Substitutions at the interface between a nanobody and ArsD

A loop tryptophan was the most distinctive residue of the binding site on the target, the arsenical resistance operon trans-acting repressor ArsD from Eubacteriaceae. The rest of the site was mostly helical and mixed hydrophobic side chains with charged ones. All structures and effects were computed by comparing predicted interfaces, and none was measured.

Target sequence: MAKIEIFEPELTCVDGVCQMGENADLARINDMVASFADDGWDIVRHNLTMDPSAFVENRTIGTLLVEKGNSVLPVTLVNGKIVKMREYPSALEFVKWFSGETN

Starting nanobody: DVQLVESGGGLVQAGGSLRLSCAASGFTGGVLLTYWGRQAPGKGREWVSGIDVNNGSIAYASSVKGRFTISRDNAKNTLYLQMNNLKPEDTALYYCARLMKIFGRYFMYWGQGTQVTVSS

The predicted pose of the binder on its target:
């Protein structure tokens, strides 16, 4: 079973309101990841605000951010290898990666 | 009672062709993707080809592009995979699958698969 990790930028919260509902892509990602995780797929999210230690502990992500800056987020890893940058995965990409295809 | 049933597998010589079918029943909507995967003996699963149901976009794994053609017949609720120029490395259990969205929740369904064996 492939392990999918999504490293995400800081949450955008203004006056105690986080901008999750304004971004349809984030709403989709929230629903998809929750559904897949509930069904037992190995998928996790690491948000820079909520889980900064994950960014320090992952050498691949740490090196990438030093070289290219935080603007490459979100970054998706499959079994520790970078498969997508700057964008969240599509439904097709999730399905491909759960089925072992990384390209 | 939802079901995906693959058929059309078999033994074929290298360079030959097969056409796989996947009949779907019991589904009442919410299909986002319909696709083929395969699993070779002693190996992990591999995605083969898929169709985005909403916009009709088609994608292929690089290992099969140019040789395999995915298609569907919505009236028969059937997904097809035309496999040409088959190679021994195409030997696998081929399964069809669907990604569904129902009331904000995503579901993946798979068939039991049909065996394709390519001899050299």
């Amino acid at each position: 079973m492939a392990k999918i990790e999504i490293f995400e930028p800081e949450l955008t919260c203004v006056d105690g309101v986080c901008q999750m509902g304004e971004n349809a892509d984030l709403a989709r990602i929230n629903d998809m990841v929750a559904s897949f995780a509930d069904d037992g797929w190995d998928i996790v999210r690491h948000n820079l605000t909520m889980d900064p230690s994950a960014f320090v502990e992952n050498r691949t992500i740490g090196t990438l951010l030093v070289e290219k800056g935080n603007s490459v987020l979100p970054v998706t890893l499959v079994n520790g290898k970078i498969v997508k940058m700057r964008e969240y995965p599509s439904a097709l990409e999730f399905v491909k990666w759960f089925s072992g295809e990384t390209n | 009672d939802v079901q995906l049933v693959e058929s059309g597998g078999g033994l074929v010589q290298a360079g030959g062709s097969l056409r796989l079918s996947c009949a779907a029943s019991g589904f009442t909507g919410g299909v986002l993707l319909t696709y083929w995967g395969r699993q070779a003996p002693g190996k992990g699963r591999e995605w083969v080809s898929g169709i985005d149901v909403n916009n009709g976009s088609i994608a292929y794994a690089s290992s099969v592009k140019g040789r395999f053609t995915i298609s569907r017949d919505n009236a028969k609720n059937t997904l097809y995979l035309q496999m040409n120029n088959l190679k021994p490395e195409d030997t696998a259990l081929y399964y069809c699958a669907r990604l569904m969205k129902i009331f904000g929740r995503y579901f993946m369904y798979w068939g039991q698969g049909t065996q394709v064996t390519v001899s050299s």

Numbering ran sequentially along each chain, following no antibody scheme. The binder's CDR1 and framework Trp47 lay against the target helix bearing Ala91, Leu92, Val95 and Lys96, while CDR3 covered the target from Asp31 to Trp41. All substitutions were made in the binder, each time on the best design so far.

1. Y35T in CDR1 and L99D in CDR3 replaced residues that rested on the target's Val95 and Phe36, respectively. Bearing these substitutions, the binder was predicted to bind far less strongly. No reliable pose emerged. A shorter side chain and a charge beside hydrophobic residues were both plausible liabilities, but their effects could not be separated.

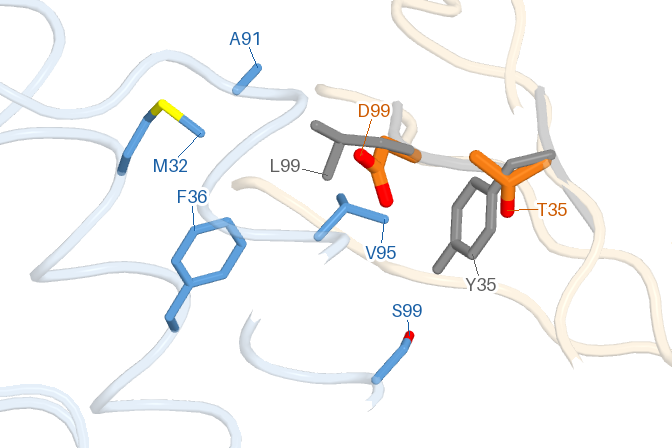
Y35T and L99D laid onto the earlier pose, with old side chains gray, new ones orange and target residues, including Phe36 and Val95, blue. In every panel, a dashed line is a polar contact in that particular model; some don't hold up in repeat predictions, and the text doesn't count them.

2. L33G removed a CDR1 side chain lying against target Ala91, Leu92 and Val95, while M108N replaced a CDR3 methionine that met target Phe36, Trp41 and Phe98. The resulting mutant was modelled as neither a stronger nor a weaker binder. Both new residues only grazed the target, but the binder's Asp52 and Leu99 gained contacts around target Leu92, which may have offset the losses.

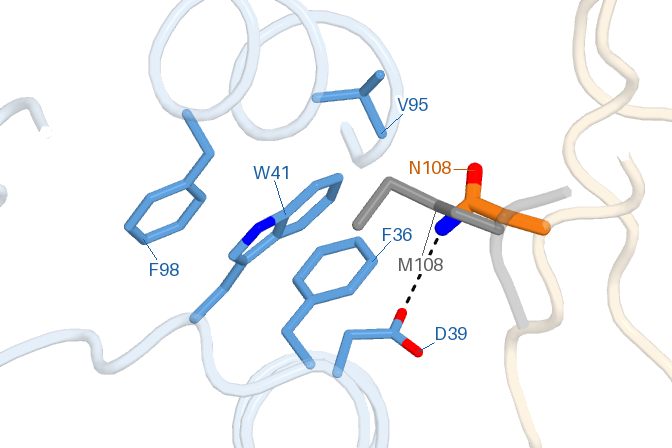
M108N beside target Phe36, Asp39, Trp41, Val95 and Phe98.

3. G104Y and Y106V both altered CDR3. Gly104 had brushed target Asp31 and Ser35, whereas Tyr106 lay against those residues and Met32, and made a backbone hydrogen bond to Ser35. When the pair was introduced, predicted binding was weakened. The complex could not be placed with confidence, leaving open whether the added ring or the lost one was responsible.

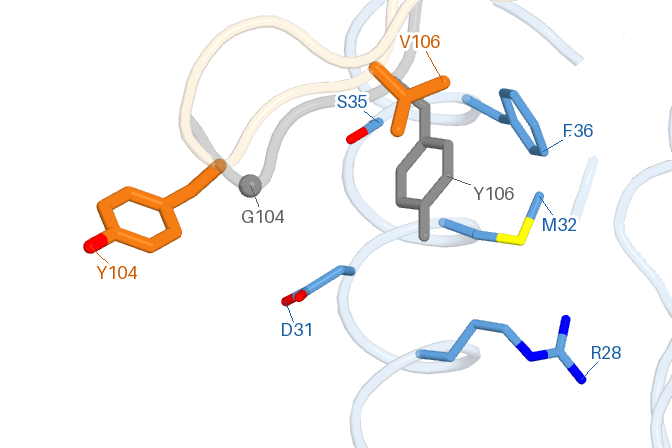
G104Y and Y106V laid onto the earlier pose, near target Asp31, Met32 and Ser35.

4. M108Y alone put an aromatic ring where methionine had met target Phe36, Trp41 and Phe98. This mutant's computed grip was looser than before. No dependable pose was obtained, although a rigid tyrosine might be expected to fit among these aromatic residues less readily than a flexible methionine.

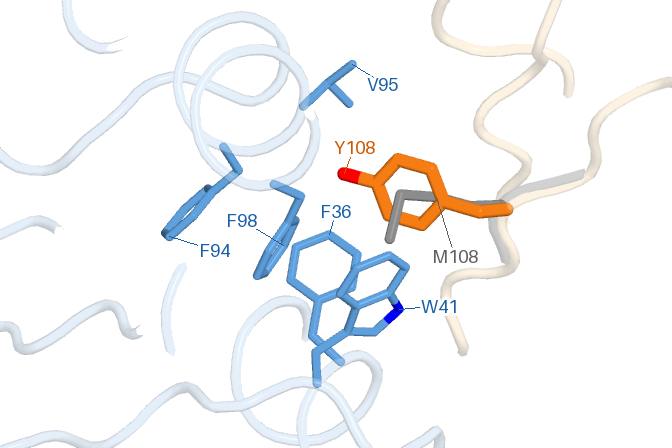
M108Y laid onto the earlier pose, among target Phe36, Trp41 and Phe98.

5. L33V shortened by one carbon the CDR1 side chain facing target Ala91, Leu92 and Val95. With this substitution, the binder was predicted to bind far more strongly, and it became the best design so far. Valine kept all three contacts, while the binder's Trp47, Asp52 and Leu99 gained contacts with target Ser99, Leu92 and Ala91, respectively. Its compact, branched shape probably let neighbouring residues settle against the helix.

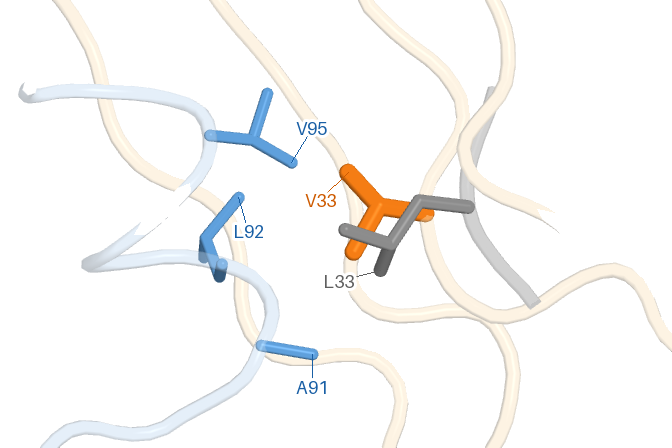
L33V against target Ala91, Leu92 and Val95.

6. G50P changed a CDR2 glycine at the edge of target Leu92, and Y106N removed the ring lying on target Asp31, Met32 and Ser35. Built from the best design so far, this mutant was by far the weaker binder in the prediction. Its pose was uncertain. Proline may have strained the backbone, and asparagine offered much less packing surface than tyrosine.

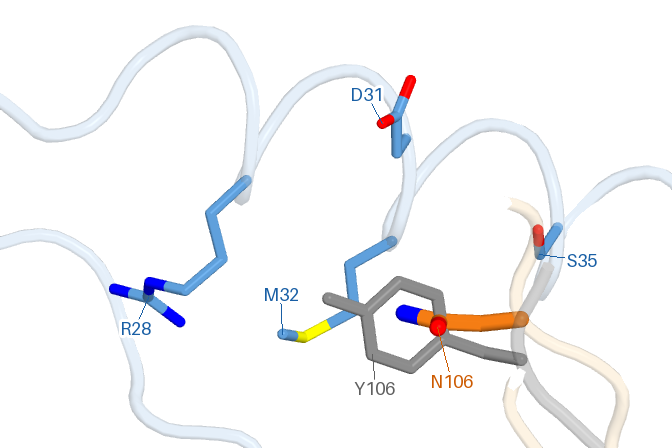
Y106N near target Arg28, Asp31, Met32 and Ser35.

7. G50R and I51N replaced adjacent CDR2 residues that had only skimmed target Leu92. On their introduction, modelled binding was greatly weakened, and no trustworthy pose remained. Arginine may have lacked room where glycine had been, or the loss of a hydrophobic isoleucine may have unsettled the nanobody's own packing.

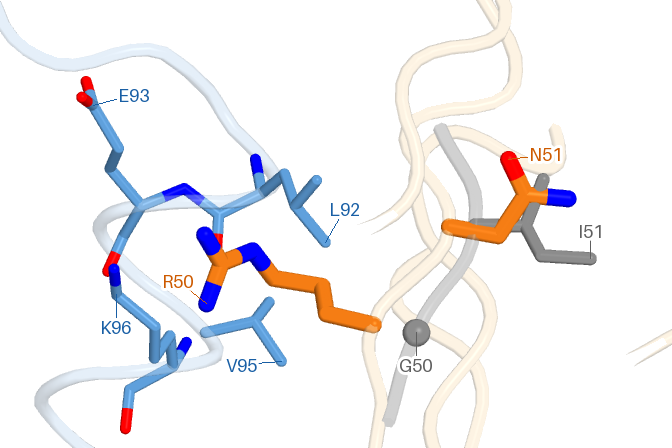
G50R and I51N laid onto the earlier pose, near target Leu92, Glu93, Val95 and Lys96.

8. L32V altered a CDR1 residue without a consistent target contact, and S57D a CDR2 residue marginally touching target Leu92. The mutant's predicted grip was tighter than before, and both substitutions were carried forward. The new valine grazed target Ala91, and the aspartate stayed peripheral. Binder Ala59 gained packing against Leu92, while binder Leu99 and Met108 lost their contacts with target Ala91 and Trp41, respectively. These shifts did not clearly explain the gain.

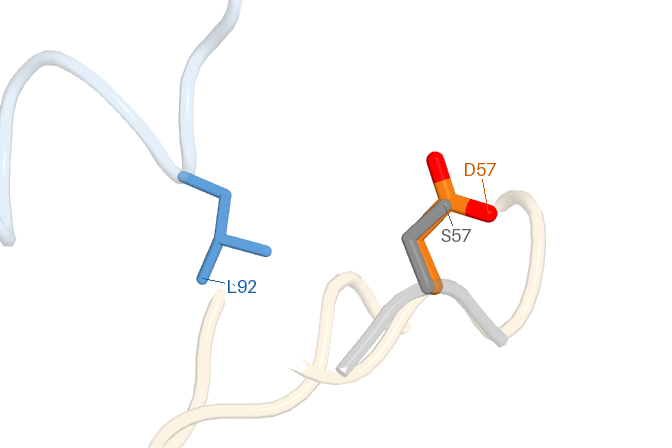
S57D beside target Leu92.

9. A59D replaced the CDR2 alanine resting on target Leu92, and G104R the CDR3 glycine bordering target Asp31 and Ser35. Carrying both, the binder was expected to bind more strongly, and it became the best design so far. Asp59 retained the Leu92 contact and formed a salt bridge with target Lys96, while Arg104 formed another with Asp31. Charge complementarity was the likely reason, although this mutant did not show which pair mattered more.

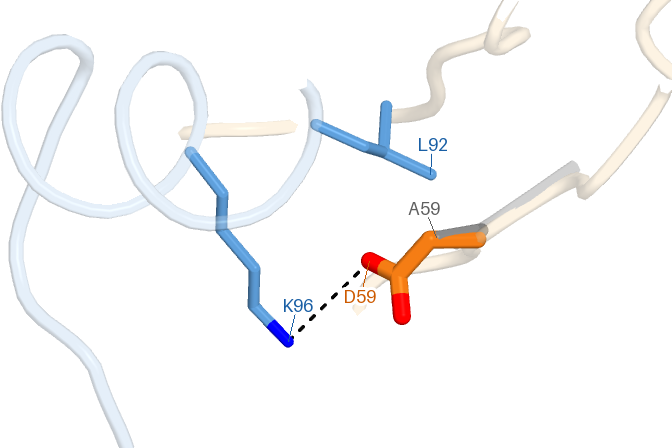
A59D with target Leu92 and Lys96.

10. V33Y enlarged the residue facing target Ala91, Leu92 and Val95. It was paired with Y35H, at a tyrosine that by now lay against target Val95 and Ser99 and hydrogen-bonded to the serine. This mutant was computed to be about as strong a binder as its parent. Tyr33 kept the same partners, whereas His35 lost the hydrogen bond and scarcely reached Val95. New hydrogen bonds from binder Asp52 to the backbone of Ala91 and Leu92 may have compensated.

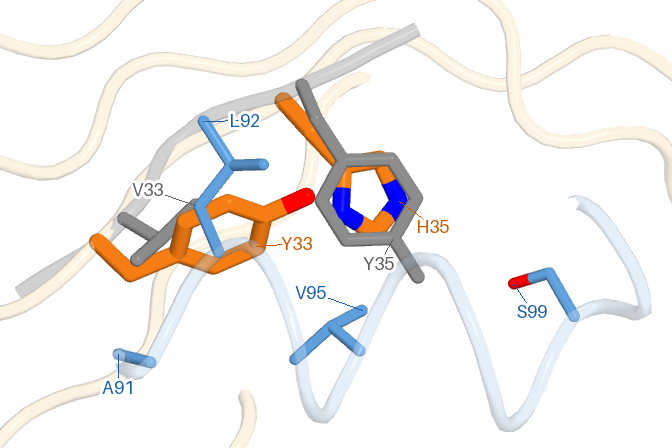
V33Y and Y35H facing target Ala91, Leu92, Val95 and Ser99.

11. D59W replaced the aspartate that touched target Leu92 and paired with Lys96. When it was introduced, predicted binding was weakened. Tryptophan still lay against Lys96 but lost both the salt bridge and the Leu92 contact, suggesting that a large neutral surface could not stand in for a small acidic side chain.

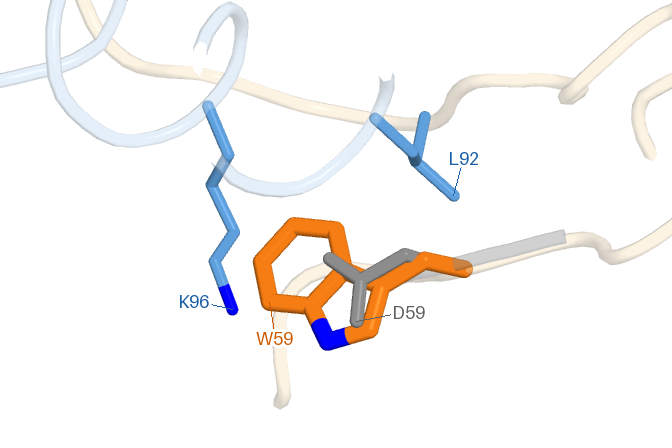
D59W with target Leu92 and Lys96.

12. D59Y removed the same aspartate, and R105E reversed the charge of a CDR3 arginine that rested on target Ser35 and formed salt bridges with Asp38 and Asp39. The modelled grip was far looser than before. Tyr59 touched target Lys96 without an ion pair, and Glu105 hardly reached Ser35. Losing salt bridges at both positions probably drove the decline, perhaps compounded by repulsion between the glutamate and the target's aspartates.

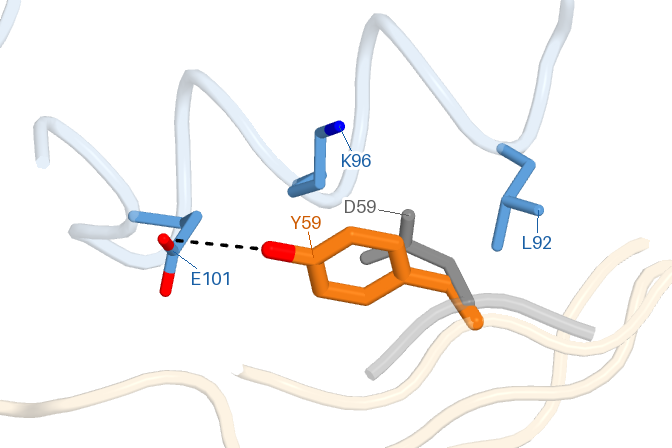
D59Y near target Leu92, Lys96 and Glu101.

13. D57K and I58T changed two CDR2 residues on the fringe of target Leu92. Bearing these substitutions, the binder was predicted to bind with essentially unchanged strength. Both new side chains remained at the margin, which probably explained why even a charge reversal was tolerated.

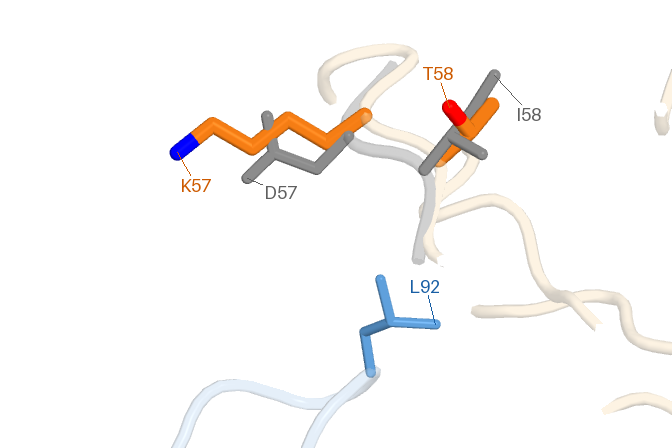
D57K and I58T beside target Leu92.

14. I58L exchanged the isoleucine skimming target Leu92 for its isomer. The mutant was modelled as neither stronger nor weaker than the best design so far. Leucine made the same faint contact, consistent with a position that contributed little directly.

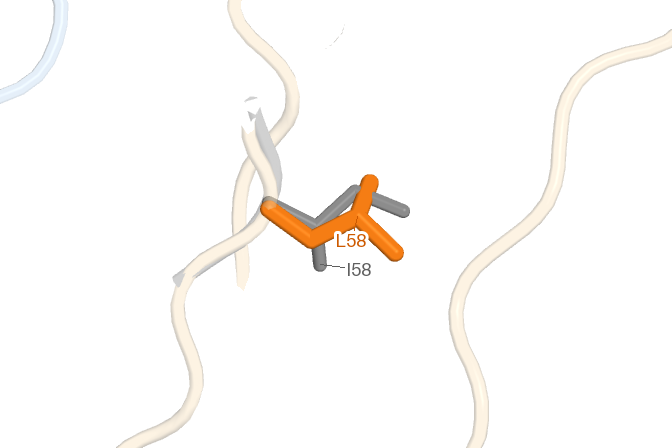
I58L, with no target residue close enough to be drawn.

15. D57I replaced the peripheral aspartate near target Leu92, and M108V shortened the methionine, which at this stage rested on target Val95. Introducing them left computed binding essentially unchanged. Ile57 stayed marginal, Val108 made no lasting contact, and binder Tyr35 lost its hydrogen bond to target Ser99. Neither that bond nor the methionine appeared indispensable.

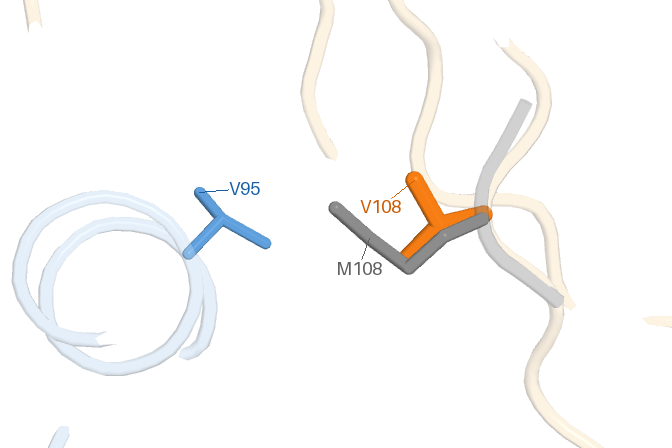
M108V near target Val95.

16. R104G removed the arginine paired with target Asp31, while F107R placed one at a CDR3 position that had no stable target contact. The predicted grip was no tighter or looser than before. The Asp31 salt bridge disappeared, and Arg107 only brushed target Asp39. Either the bridge was worth little, or the new positive charge near this acidic surface made up for it.

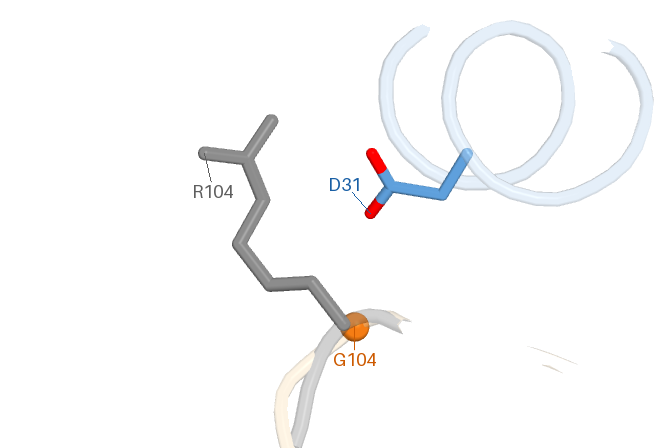
R104G beside target Asp31.

17. Y106M replaced the tyrosine that lay on target Asp31 and Met32 and made a backbone hydrogen bond to Ser35, and M108Y replaced the methionine on target Val95. With both substitutions, the binder was expected to bind far less strongly. Met106 now met target Met32, Ser35 and Phe36, its backbone bond moving to Asp39, and Tyr108 lay against target Trp41 and Val95. Binder Lys101 gained a salt bridge to Asp31, but binder Tyr35, Trp47 and Asp59 each lost an interaction. A rearranged CDR3 may therefore have compromised the fit on the other helix.

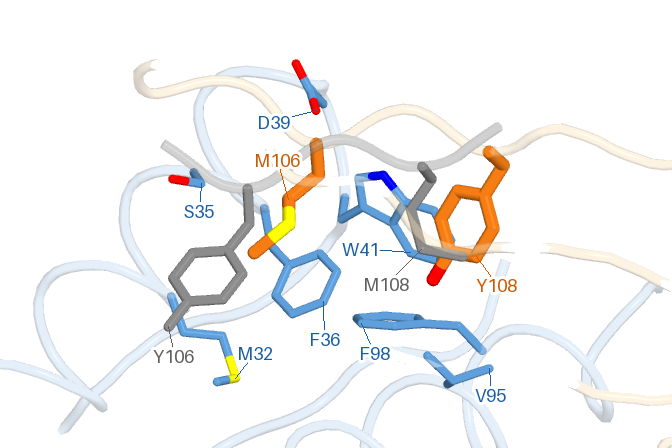
Y106M and M108Y among target Met32, Ser35, Phe36, Asp39, Trp41 and Val95.

18. Y106H alone put a smaller, more polar ring in place of the tyrosine on target Asp31 and Met32. Compared with the best design so far, this mutant was predicted to be the weaker binder. Histidine kept both contacts and the backbone bond to target Ser35, so the contacts did not explain the loss. Tyrosine's larger ring may simply have covered this surface better.

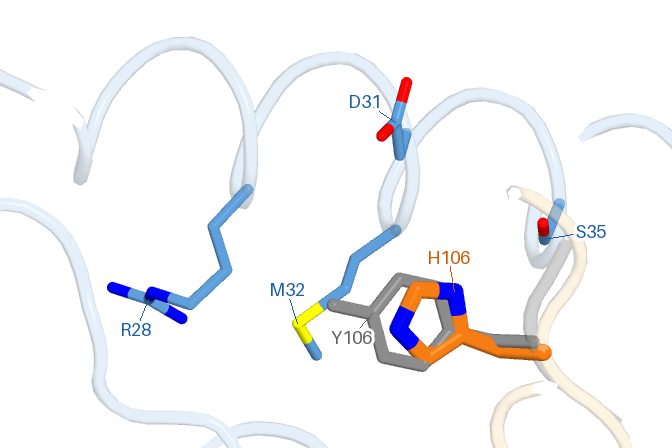
Y106H near target Arg28, Asp31, Met32 and Ser35.

The best design overall was mutant 9, which carried L32V, L33V, S57D, A59D and G104R. Its interface was modelled with confidence, and its predicted binding was far stronger than that of the starting nanobody.

Final sequence: DVQLVESGGGLVQAGGSLRLSCAASGFTGGVVVTYWGRQAPGKGREWVSGIDVNNGDIDYASSVKGRFTISRDNAKNTLYLQMNNLKPEDTALYYCARLMKIFRRYFMYWGQGTQVTVSS

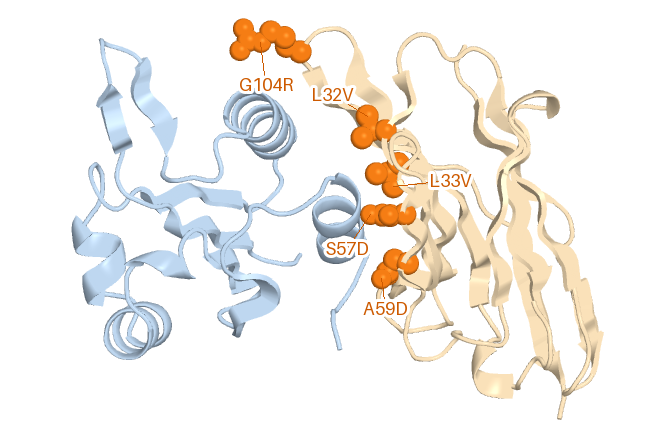
The final complex, with the target pale blue, the binder pale orange and side chains differing from the start as orange spheres.

Taken together, the predictions favoured a binder that packed closely around the target's Ala91, Leu92 and Val95, using Val33, Tyr35, Trp47, Asp52 and Leu99. Valine was much preferred to leucine at binder position 33, although tyrosine was tolerated alongside His35, so small size was not a strict requirement. On the other side of the site, tyrosine was favoured at binder position 106, against target Asp31 and Met32, and every mutant that replaced it fared worse. Framework Trp110 covered target Trp41 but was never varied.

Around this packing, the predictions favoured complementary charges: aspartate at binder position 59 facing target Lys96, and arginine at 105 facing target Asp38 and Asp39, though the latter was tested only in a double mutant. The case for arginine at 104 was less clear. Binder positions 57 and 58 were permissive, and 108 accepted smaller residues in paired substitutions but disfavoured tyrosine. Also disfavoured, on the evidence of double mutants alone, were proline or arginine at binder position 50, asparagine at 51, threonine at 35, and an acidic side chain at 99 or 105.